# Side-chain swaps in an antibody Fv against a DUF2383 protein

The target was a DUF2383 domain-containing protein from Alphaproteobacteria: MDKAMALAHLALAERHIARGYEHLASQTRIVANLENAGHDTAMAQSLLETFRDIQRIHLADRDRIKRELAAFPGHS

The starting Fv, with heavy (H:) and light (L:) chains each numbered sequentially, was: VH: QVQLVESGGGVVQPGRSLRLSCAASGFTFSGATMHWVRQAPGKGLEWVAVIRYNGSQEYSVDSVKGRFTISRDNSKNTLFLQMNSLRAEDTAVYYCAKQSFSENAGIILSVWGQGTTVTVSS VL: QSVLTQPPSVSAAPGQKVTISCSGSSSIIGGRLMSWYQQLPGTAPKLLIYDDSKRPSGIPDRFSGSKSGTSTTLGITGLQTGDEADYYCGTGDIVTSPWVFGGGTKLTVL

The two are predicted to dock like this:
């Protein structure tokens, strides 16, 4: 993978991370609203957990790409 | 109305085991992520472990990994902490705490029990 | 050892104002919603401030919270002897999950 391709992959990973946090914030609000209304939160919590798992994958992917970028010669 | 009551603390020798319980009431326990937090004598609060609402995921602080296991029984509204291979540095008051979410997607430890004391001493 | 750093103690006279700082990395302080917990002598902690600056019902408005850069701050005005307690900042990571507390600050009201 050349440096230009790695930078493009990093930009994509950063977009996935940003979208993932938007999903987490929205789903957390749904859980809070259900809890405040005294409703069962189990299904909403299950989806929140799925979004957390997906976000962990995106964060790990970014961290891998950053390590790859740090191995290219001539950058700071 | 929302209440957490810890039990199971005591004085034990190093290397022994204890199981802590936290009885919950006044909320839907099976919908709440739960935590254990400890406080050594004269020291600050240290987070110990968390378990998701349905028991699907658990995490713990590195110093207790492999020795402590957090678990829950949603049919009995009870949180547990199994503490094995106890050491002197595990001496603390152990609190259970309920996690809540804010309207802004913040996470908070909204309700605490009064704690149960574990003393690990020769 | 805490990733959140608080002064170990602060003191002020009754009626005065005090601030308690909580410092950390920009990813924690800038990236998370912070909360504050009050622990009165011999009691369990209780939630004092959440979402950086919001008060739960029953917490008087002389307690305030703010955040700037790598620091979050608890402010207490009109100090009372009953405010003598330990104060902790804390936050959880919604993705990676564990909770973290600052080392705590003992407030003495002289």
């Amino acid at each position: 993978m050349d440096k230009a391709m790695a930078l493009a992959h990093l930009a994509l990973a950063e977009r996935h991370i940003a979208r993932g946090y938007e999903h987490l914030a929205s789903q957390t609000r749904i859980v809070a609203n259900l809890e405040n209304a005294g409703h069962d939160t189990a299904m909403a919590q299950s989806l929140l957990e799925t979004f957390r798992d997906i976000q962990r994958i995106h964060l790990a992917d970014r961290d891998r790409i950053k390590r790859e970028l740090a191995a290219f010669p001539g950058h700071s | 109305q929302v209440q957490l009551v810890e039990s199971g603390g005591g004085v034990v020798q190093p290397g022994r085991s204890l199981r802590l319980s936290c009885a919950a009431s006044g909320f839907t326990f099976s919908g709440a992520t739960m935590h254990w937090v400890r406080q050594a004598p004269g020291k600050g609060l240290e987070w110990v472990a968390v378990i998701r609402y349905n028991g699907s995921q658990e995490y713990s602080v590195d110093s207790v990994k492999g020795r402590f296991t957090i678990s829950r029984d949603n049919s009995k509204n009870t949180l547990f902490l199994q503490m094995n291979s106890l050491r002197a540095e595990d001496t603390a008051v152990y609190y259970c705490a309920k996690q809540s979410f804010s309207e802004n997607a913040g996470i908070i430890l909204s309700v605490w029990g009064q704690g149960t004391t574990v003393t690990v001493s020769s | 050892q805490s990733v959140l750093t608080q002064p170990p103690s602060v003191s002020a006279a009754p009626g005065q104002k005090v601030t308690i700082s909580c410092s950390g990395s920009s990813s924690i302080i800038g990236g998370r919603l912070m909360s504050w917990y009050q622990q009165l002598p011999g009691t369990a902690p209780k939630l004092l401030i959440y979402d950086d600056s919001k008060r739960p019902s029953g917490i008087p408005d002389r307690f305030s919270g703010s955040k700037s850069g790598t620091s979050t701050t608890l402010g207490i005005t009109g100090l009372q002897t009953g405010d003598e307690a330990d104060y902790y900042c804390g936050t959880g990571d919604i993705v990676t999950s564990p909770w973290v507390f600052g080392g705590g600050t003992k407030l003495t009201v002289l």

All structures and outcomes here came from prediction rather than measurement, so real binding may differ.

1. The swap H:p.Ser102Leu, in CDR-H3, gave a much poorer predicted binder than the start. Serine had only grazed target Ala32, and with leucine the complex could not be modelled reliably. There may have been too little room for the larger side chain. The start remained the current lead.

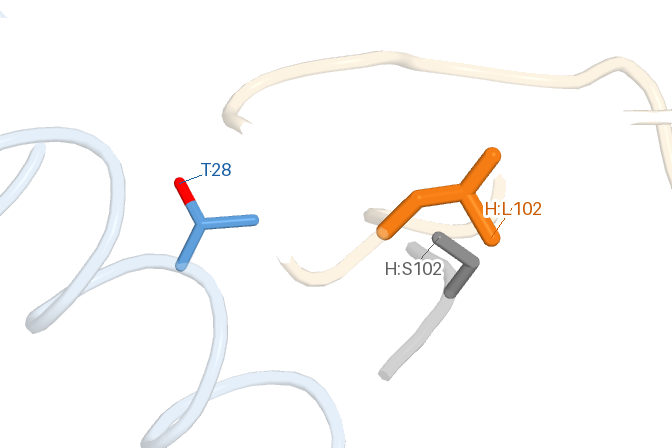
H:p.Ser102Leu beside target Thr28, with the old side chain gray, the new one orange and the target blue. In every panel, a dashed line is a polar contact in that particular model; the description keeps to bonds found in a majority of the models.

2. With H:p.Gln57Ala in CDR-H2 and H:p.Ala105Tyr in CDR-H3, computed binding went down. H:Gln57 had hydrogen-bonded to target Arg56, while H:Ala105 had rested against target Ala25 and Thr28. The variant had no dependable placement, and either the lost polar group or the added bulk could have been responsible.

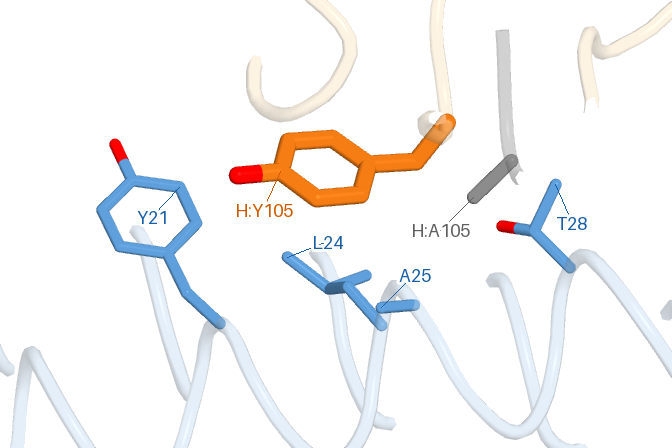
H:p.Ala105Tyr with target Tyr21, Leu24, Ala25 and Thr28.

3. Pairing H:p.Ala105Leu with L:p.Val95Trp, in CDR-L3, sent computed binding sharply down. L:Val95 had nestled among target Tyr21, Gln55, Arg56 and Leu59, its backbone hydrogen-bonded to that arginine. Both swaps enlarged side chains already touching the target, which suggested crowding, but no trustworthy complex emerged to show it.

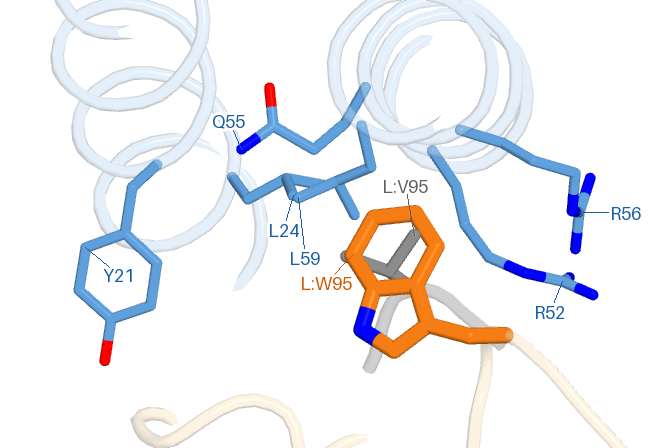
L:p.Val95Trp among target Tyr21, Gln55, Arg56 and Leu59.

4. The variant carrying H:p.Tyr53Phe and H:p.Phe101Ile was a far poorer predicted binder. In CDR-H2, H:Tyr53 had lain against target Gln45 and Ser46, hydrogen-bonding to the latter's backbone. In CDR-H3, H:Phe101 had covered target Thr28, Val31 and Leu48. A hydroxyl and an aromatic ring were removed together, and the uncertain model could not separate their effects.

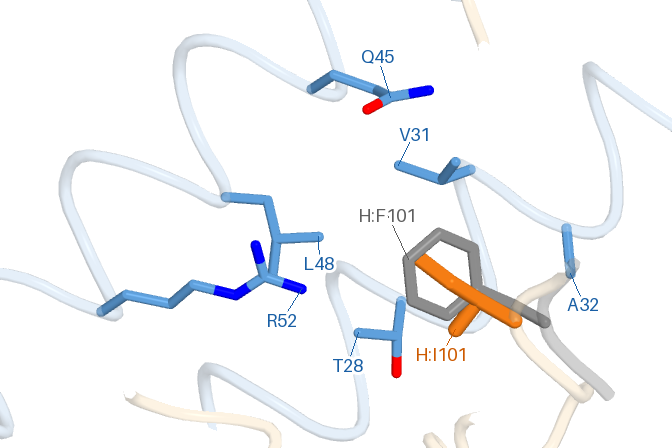
H:p.Phe101Ile facing target Thr28, Val31, Ala32 and Leu48.

5. Combining H:p.Arg52Trp, in CDR-H2, with L:p.Val95Trp drove computed binding far down. H:Arg52 had leaned on target Glu49, close to the like charges of target Arg52 and Arg56. Tryptophan would remove that repulsion, but also any attraction to the glutamate. With no reliable structure, neither new ring could be singled out.

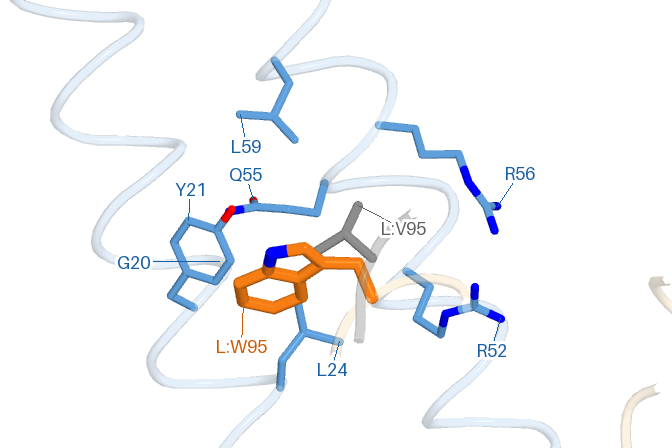
L:p.Val95Trp near target Tyr21, Gln55, Arg56 and Leu59, with the variant laid onto the earlier design's pose.

6. Together, H:p.Gln57Lys and H:p.Glu103Thr made a much better predicted binder. H:Lys57 traded a hydrogen bond to target Arg56 for salt bridges with target Glu49 and Asp53, although it stayed near the arginine's positive charge. In CDR-H3, H:Thr103 gave up a backbone hydrogen bond to target Arg29 and only brushed the surface. The salt bridges offered a plausible explanation, but neither swap was tested alone. Both were carried forward in the current lead.

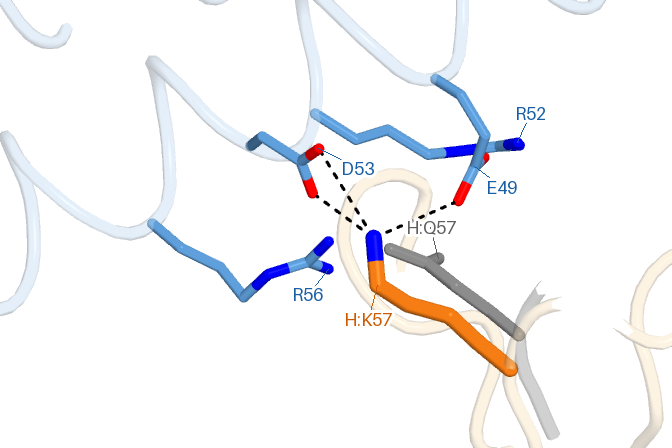
H:p.Gln57Lys with target Glu49, Arg52, Asp53 and Arg56.

7. After H:p.Phe101Leu, computed binding went down steeply. The phenyl ring had spanned target Thr28, Val31, Ala32 and Leu48, whereas leucine kept only the threonine contact. H:Lys57 also lost its salt bridge to target Glu49. Hydrophobicity alone seemed insufficient for this largely nonpolar patch, which a broad ring covered more fully.

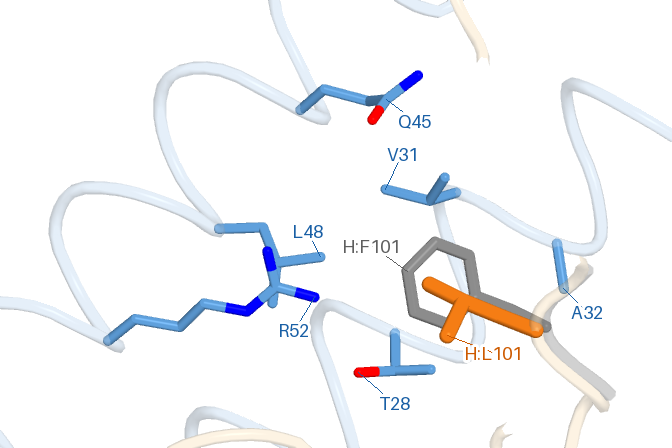
H:p.Phe101Leu opposite target Thr28, Val31, Ala32 and Leu48.

8. The single swap H:p.Thr103Ala yielded a poorer predicted binder. Threonine had skimmed target Arg29, Ala32, Asn33 and Asn36, and alanine restored the backbone hydrogen bond to that arginine. Elsewhere, H:Lys57 lost its bridge to target Glu49 and L:Val95 its backbone bond to target Arg56. Those losses may have outweighed the local gain.

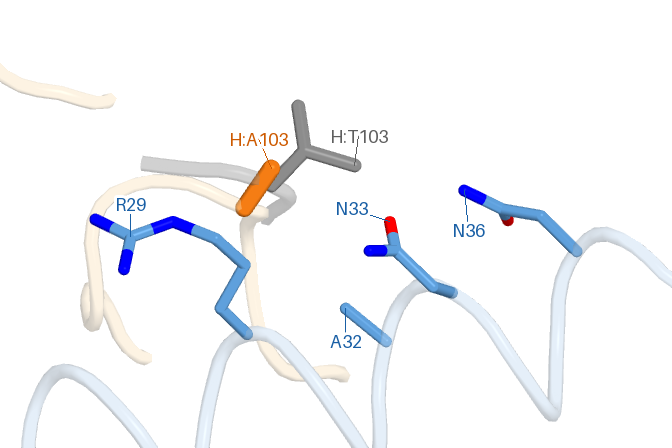
H:p.Thr103Ala beside target Arg29, Ala32, Asn33 and Asn36.

9. With H:p.Tyr53Ser, computed binding went down. Serine hydrogen-bonded to target Glu49 but lacked tyrosine's packing against target Gln45 and its bond to the backbone of target Ser46. H:Lys57, H:Ala105 and L:Val95 each lost a contact too, suggesting that tyrosine helped seat the wider interface.

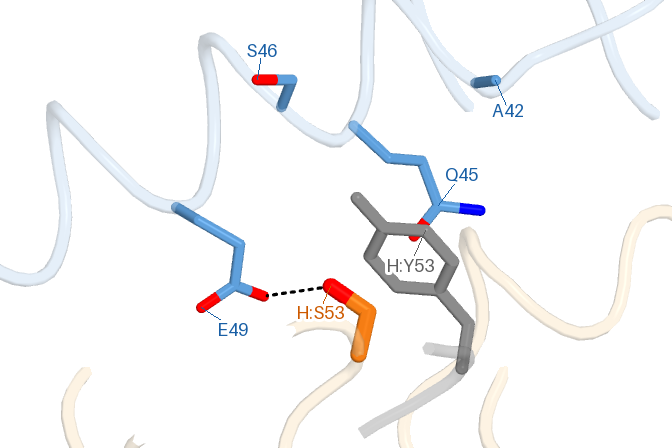
H:p.Tyr53Ser with target Ala42, Gln45, Ser46 and Glu49.

10. H:p.Lys57Leu plus L:p.Val95Glu produced a far poorer predicted binder, with no credible bound arrangement. Leucine could not form lysine's salt bridges, and glutamate put a charge where valine had packed against target Tyr21 and Gln55. Either change could have been costly.

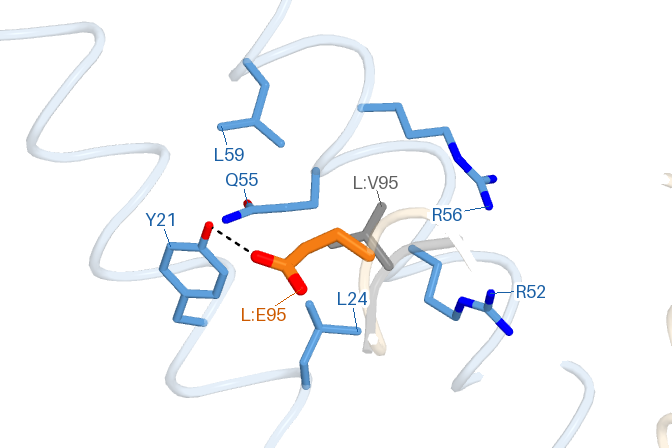
L:p.Val95Glu among target Tyr21, Arg52, Gln55 and Arg56.

11. When H:p.Tyr53Trp accompanied H:p.Thr103Tyr, computed binding went down. H:Trp53 still touched target Gln45 but made no hydrogen bond to the backbone of target Ser46. H:Tyr103 settled against target Arg29, Ala32 and Asn33, which threonine had only skimmed. The added packing apparently did not cover the cost of the pair.

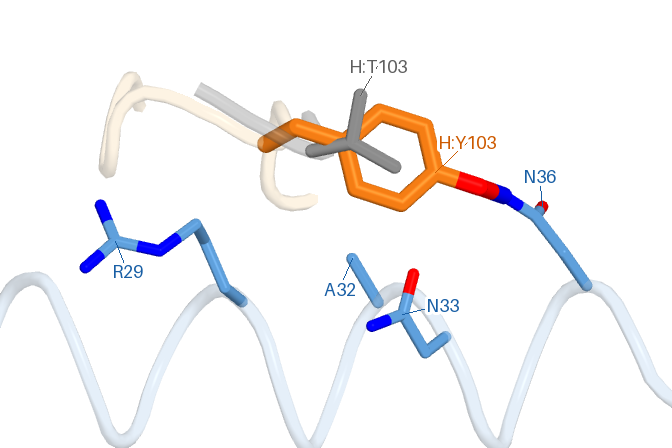
H:p.Thr103Tyr alongside target Arg29, Ala32, Asn33 and Asn36.

12. On its own, H:p.Tyr53His gave a much poorer predicted binder. Histidine contacted target Gln45, Ser46 and Glu49, with a hydrogen bond to the serine replacing tyrosine's bond to its backbone. H:Gly31 gained a backbone bond to target Thr41 and H:Arg52 a salt bridge to target Asp53, while H:Lys57 lost its bridge to target Glu49. These contacts did not explain so large a drop.

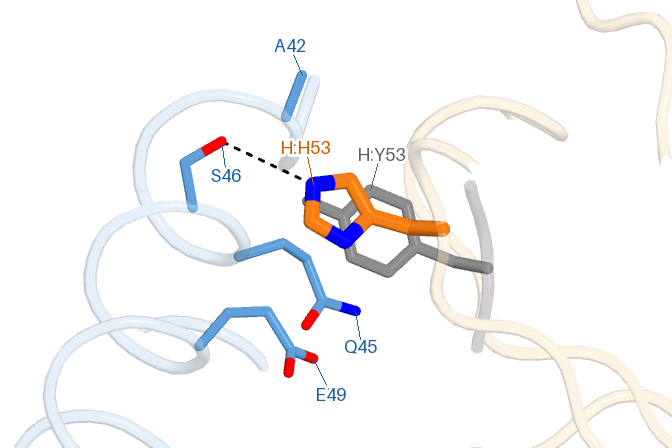
H:p.Tyr53His facing target Ala42, Gln45, Ser46 and Glu49.

13. H:p.Tyr53His combined with H:p.Ser102Asp took computed binding far down and left the Fv's placement uncertain. Aspartate brought a charge to where serine had lightly touched target Thr28 and Ala32. Since histidine alone had already fared badly, aspartate's share was unknown.

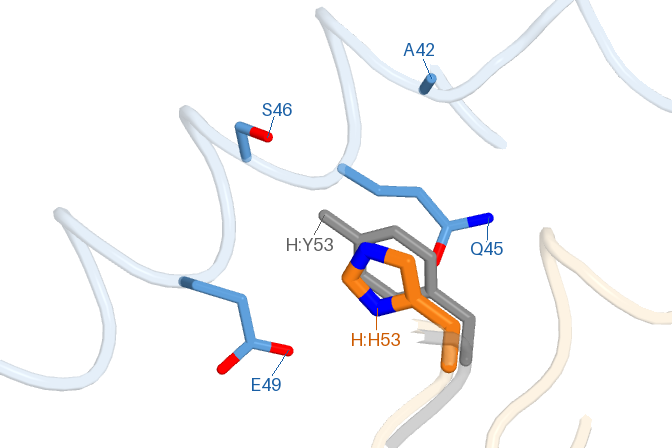
H:p.Tyr53His near target Ala42, Gln45, Ser46 and Glu49.

14. The variant with H:p.Phe101Val and L:p.Val95Ile was a much poorer predicted binder, and the Fv shifted on the target. H:Val101 met target Leu48 and Arg52, leaving the rest of the ring's patch, while L:Ile95 lay against target Asp53 instead of Tyr21 and Gln55. H:Arg52 and H:Ala105 also lost packing, so shape at one or both swapped sites probably helped orient the Fv.

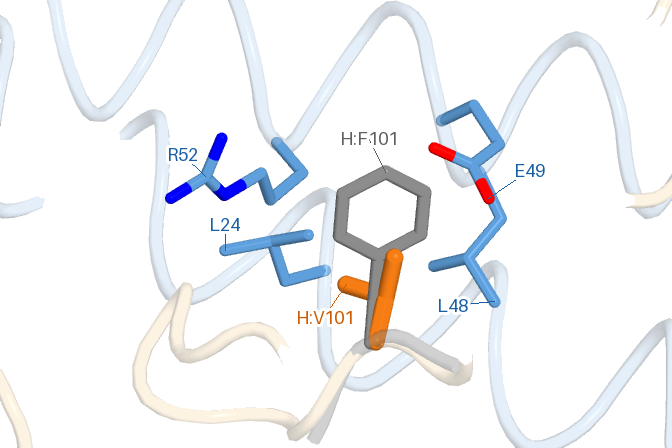
H:p.Phe101Val with target Leu24, Leu48, Glu49 and Arg52, the old binder laid onto the new pose.

15. With H:p.Ser102Thr and L:p.Val95Met, computed binding went up. H:Thr102 made only glancing contacts, much as serine had. L:Met95 kept valine's contacts and added packing against target Arg52 and Arg56, although H:Arg52 lost its packing on target Glu49. Flexible methionine may have suited the arginines' long aliphatic stems, but the gain belonged to the pair. Both swaps joined the current lead.

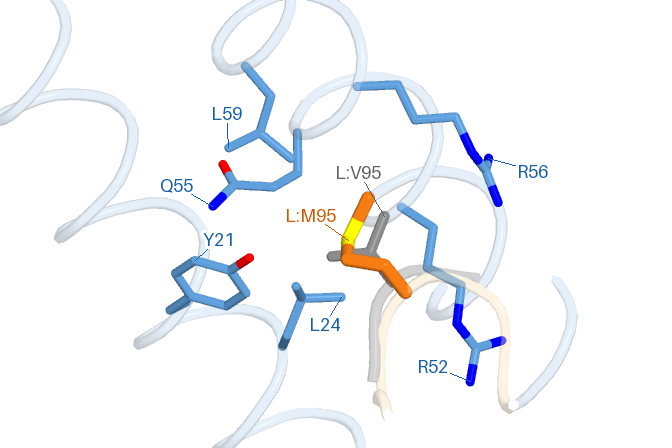
L:p.Val95Met among target Tyr21, Arg52, Gln55 and Arg56.

16. L:p.Pro98Ala, in CDR-L3, made a better predicted binder. Neither residue touched the target consistently, and L:Ile94 lost its packing against target Leu24, so contacts did not account for the gain. Removing proline's backbone constraint may have let the loop settle differently. This variant became the current lead.

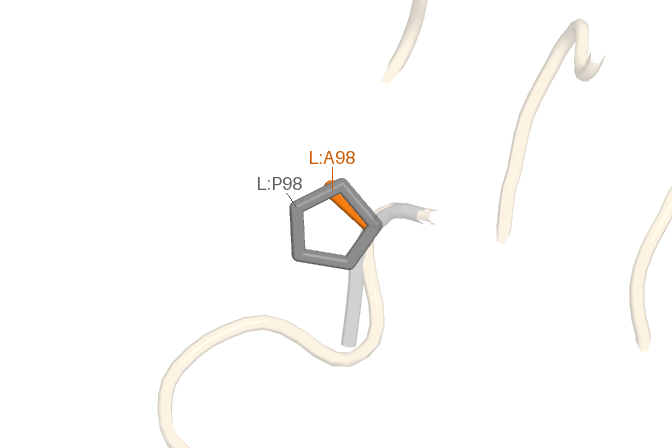
L:p.Pro98Ala, with no target residue near enough to draw.

17. Under H:p.Tyr59Asn and H:p.Phe101Gly, computed binding went down heavily. In CDR-H2, the shorter H:Asn59 lost tyrosine's hydrogen bond to target Arg56. H:Gly101 retained only a faint touch on target Ala32, leaving the nonpolar patch uncovered. A new backbone bond from H:Thr103 to target Arg29 evidently could not offset the combined losses.

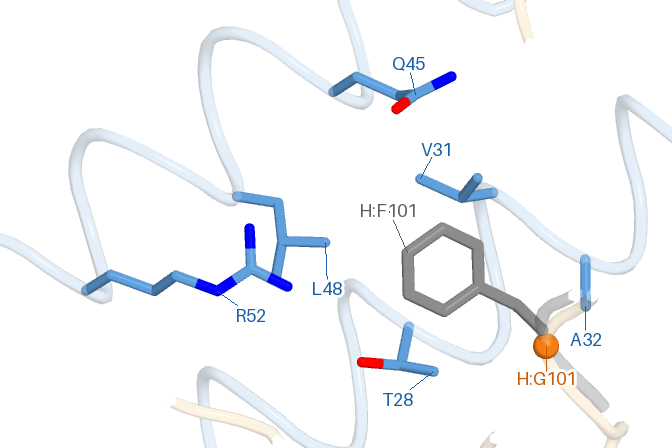
H:p.Phe101Gly opposite target Thr28, Val31, Ala32 and Leu48.

18. The swap L:p.Met95Trp resulted in a far poorer predicted binder. Tryptophan contacted target Tyr21, Gln55, Arg56 and Leu59, but gave up methionine's packing on target Arg52 and its backbone bond to target Arg56. H:Tyr59 also lost its bond to target Arg56, suggesting that the rigid ring disturbed the network around that arginine.

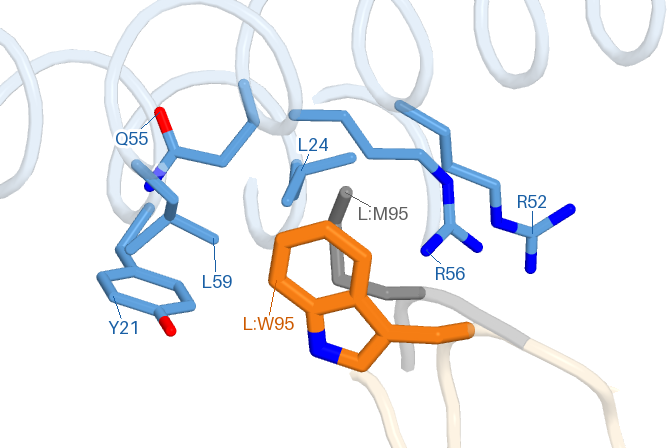
L:p.Met95Trp with target Tyr21, Arg52, Gln55, Arg56 and Leu59.

The best design overall was variant 16, a far better predicted binder than the start, with a confidently modelled interface. It carried H:p.Gln57Lys, H:p.Ser102Thr, H:p.Glu103Thr, L:p.Val95Met and L:p.Pro98Ala.

Its sequence was: VH: QVQLVESGGGVVQPGRSLRLSCAASGFTFSGATMHWVRQAPGKGLEWVAVIRYNGSKEYSVDSVKGRFTISRDNSKNTLFLQMNSLRAEDTAVYYCAKQSFTTNAGIILSVWGQGTTVTVSS VL: QSVLTQPPSVSAAPGQKVTISCSGSSSIIGGRLMSWYQQLPGTAPKLLIYDDSKRPSGIPDRFSGSKSGTSTTLGITGLQTGDEADYYCGTGDIMTSAWVFGGGTKLTVL

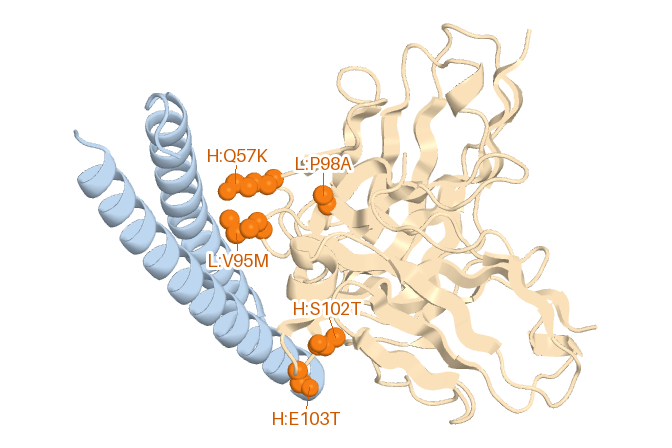
The whole final complex, with the target pale blue, the binder pale orange and side chains that differ from the start as orange spheres.

On this helical surface, the predictions favored phenylalanine at H:101 over target Thr28, Val31, Ala32 and Leu48, and tyrosine at H:53 against target Gln45. They also favored designs with lysine at H:57, pairing with target Glu49 and Asp53, and flexible methionine at L:95, lying along target Arg52, Gln55 and Arg56, though each arrived with a second swap. Around these, the best model had salt bridges from H:Arg52 to target Glu49 and from H:Lys98 to target Glu35, plus hydrogen bonds to target Arg56 from H:Tyr59 and the L:95 backbone. Small residues completed the preferred set: threonine at H:102 and H:103, and alanine at H:105 and L:98.

The predictions weighed most clearly against replacing the rings at H:53 and H:101, or introducing leucine at H:102 or tryptophan at L:95. Bulk at H:105 also looked unfavorable, though it was only tried alongside other swaps. A new local contact was a poor guide to computed binding when established salt bridges or hydrogen bonds were lost with it.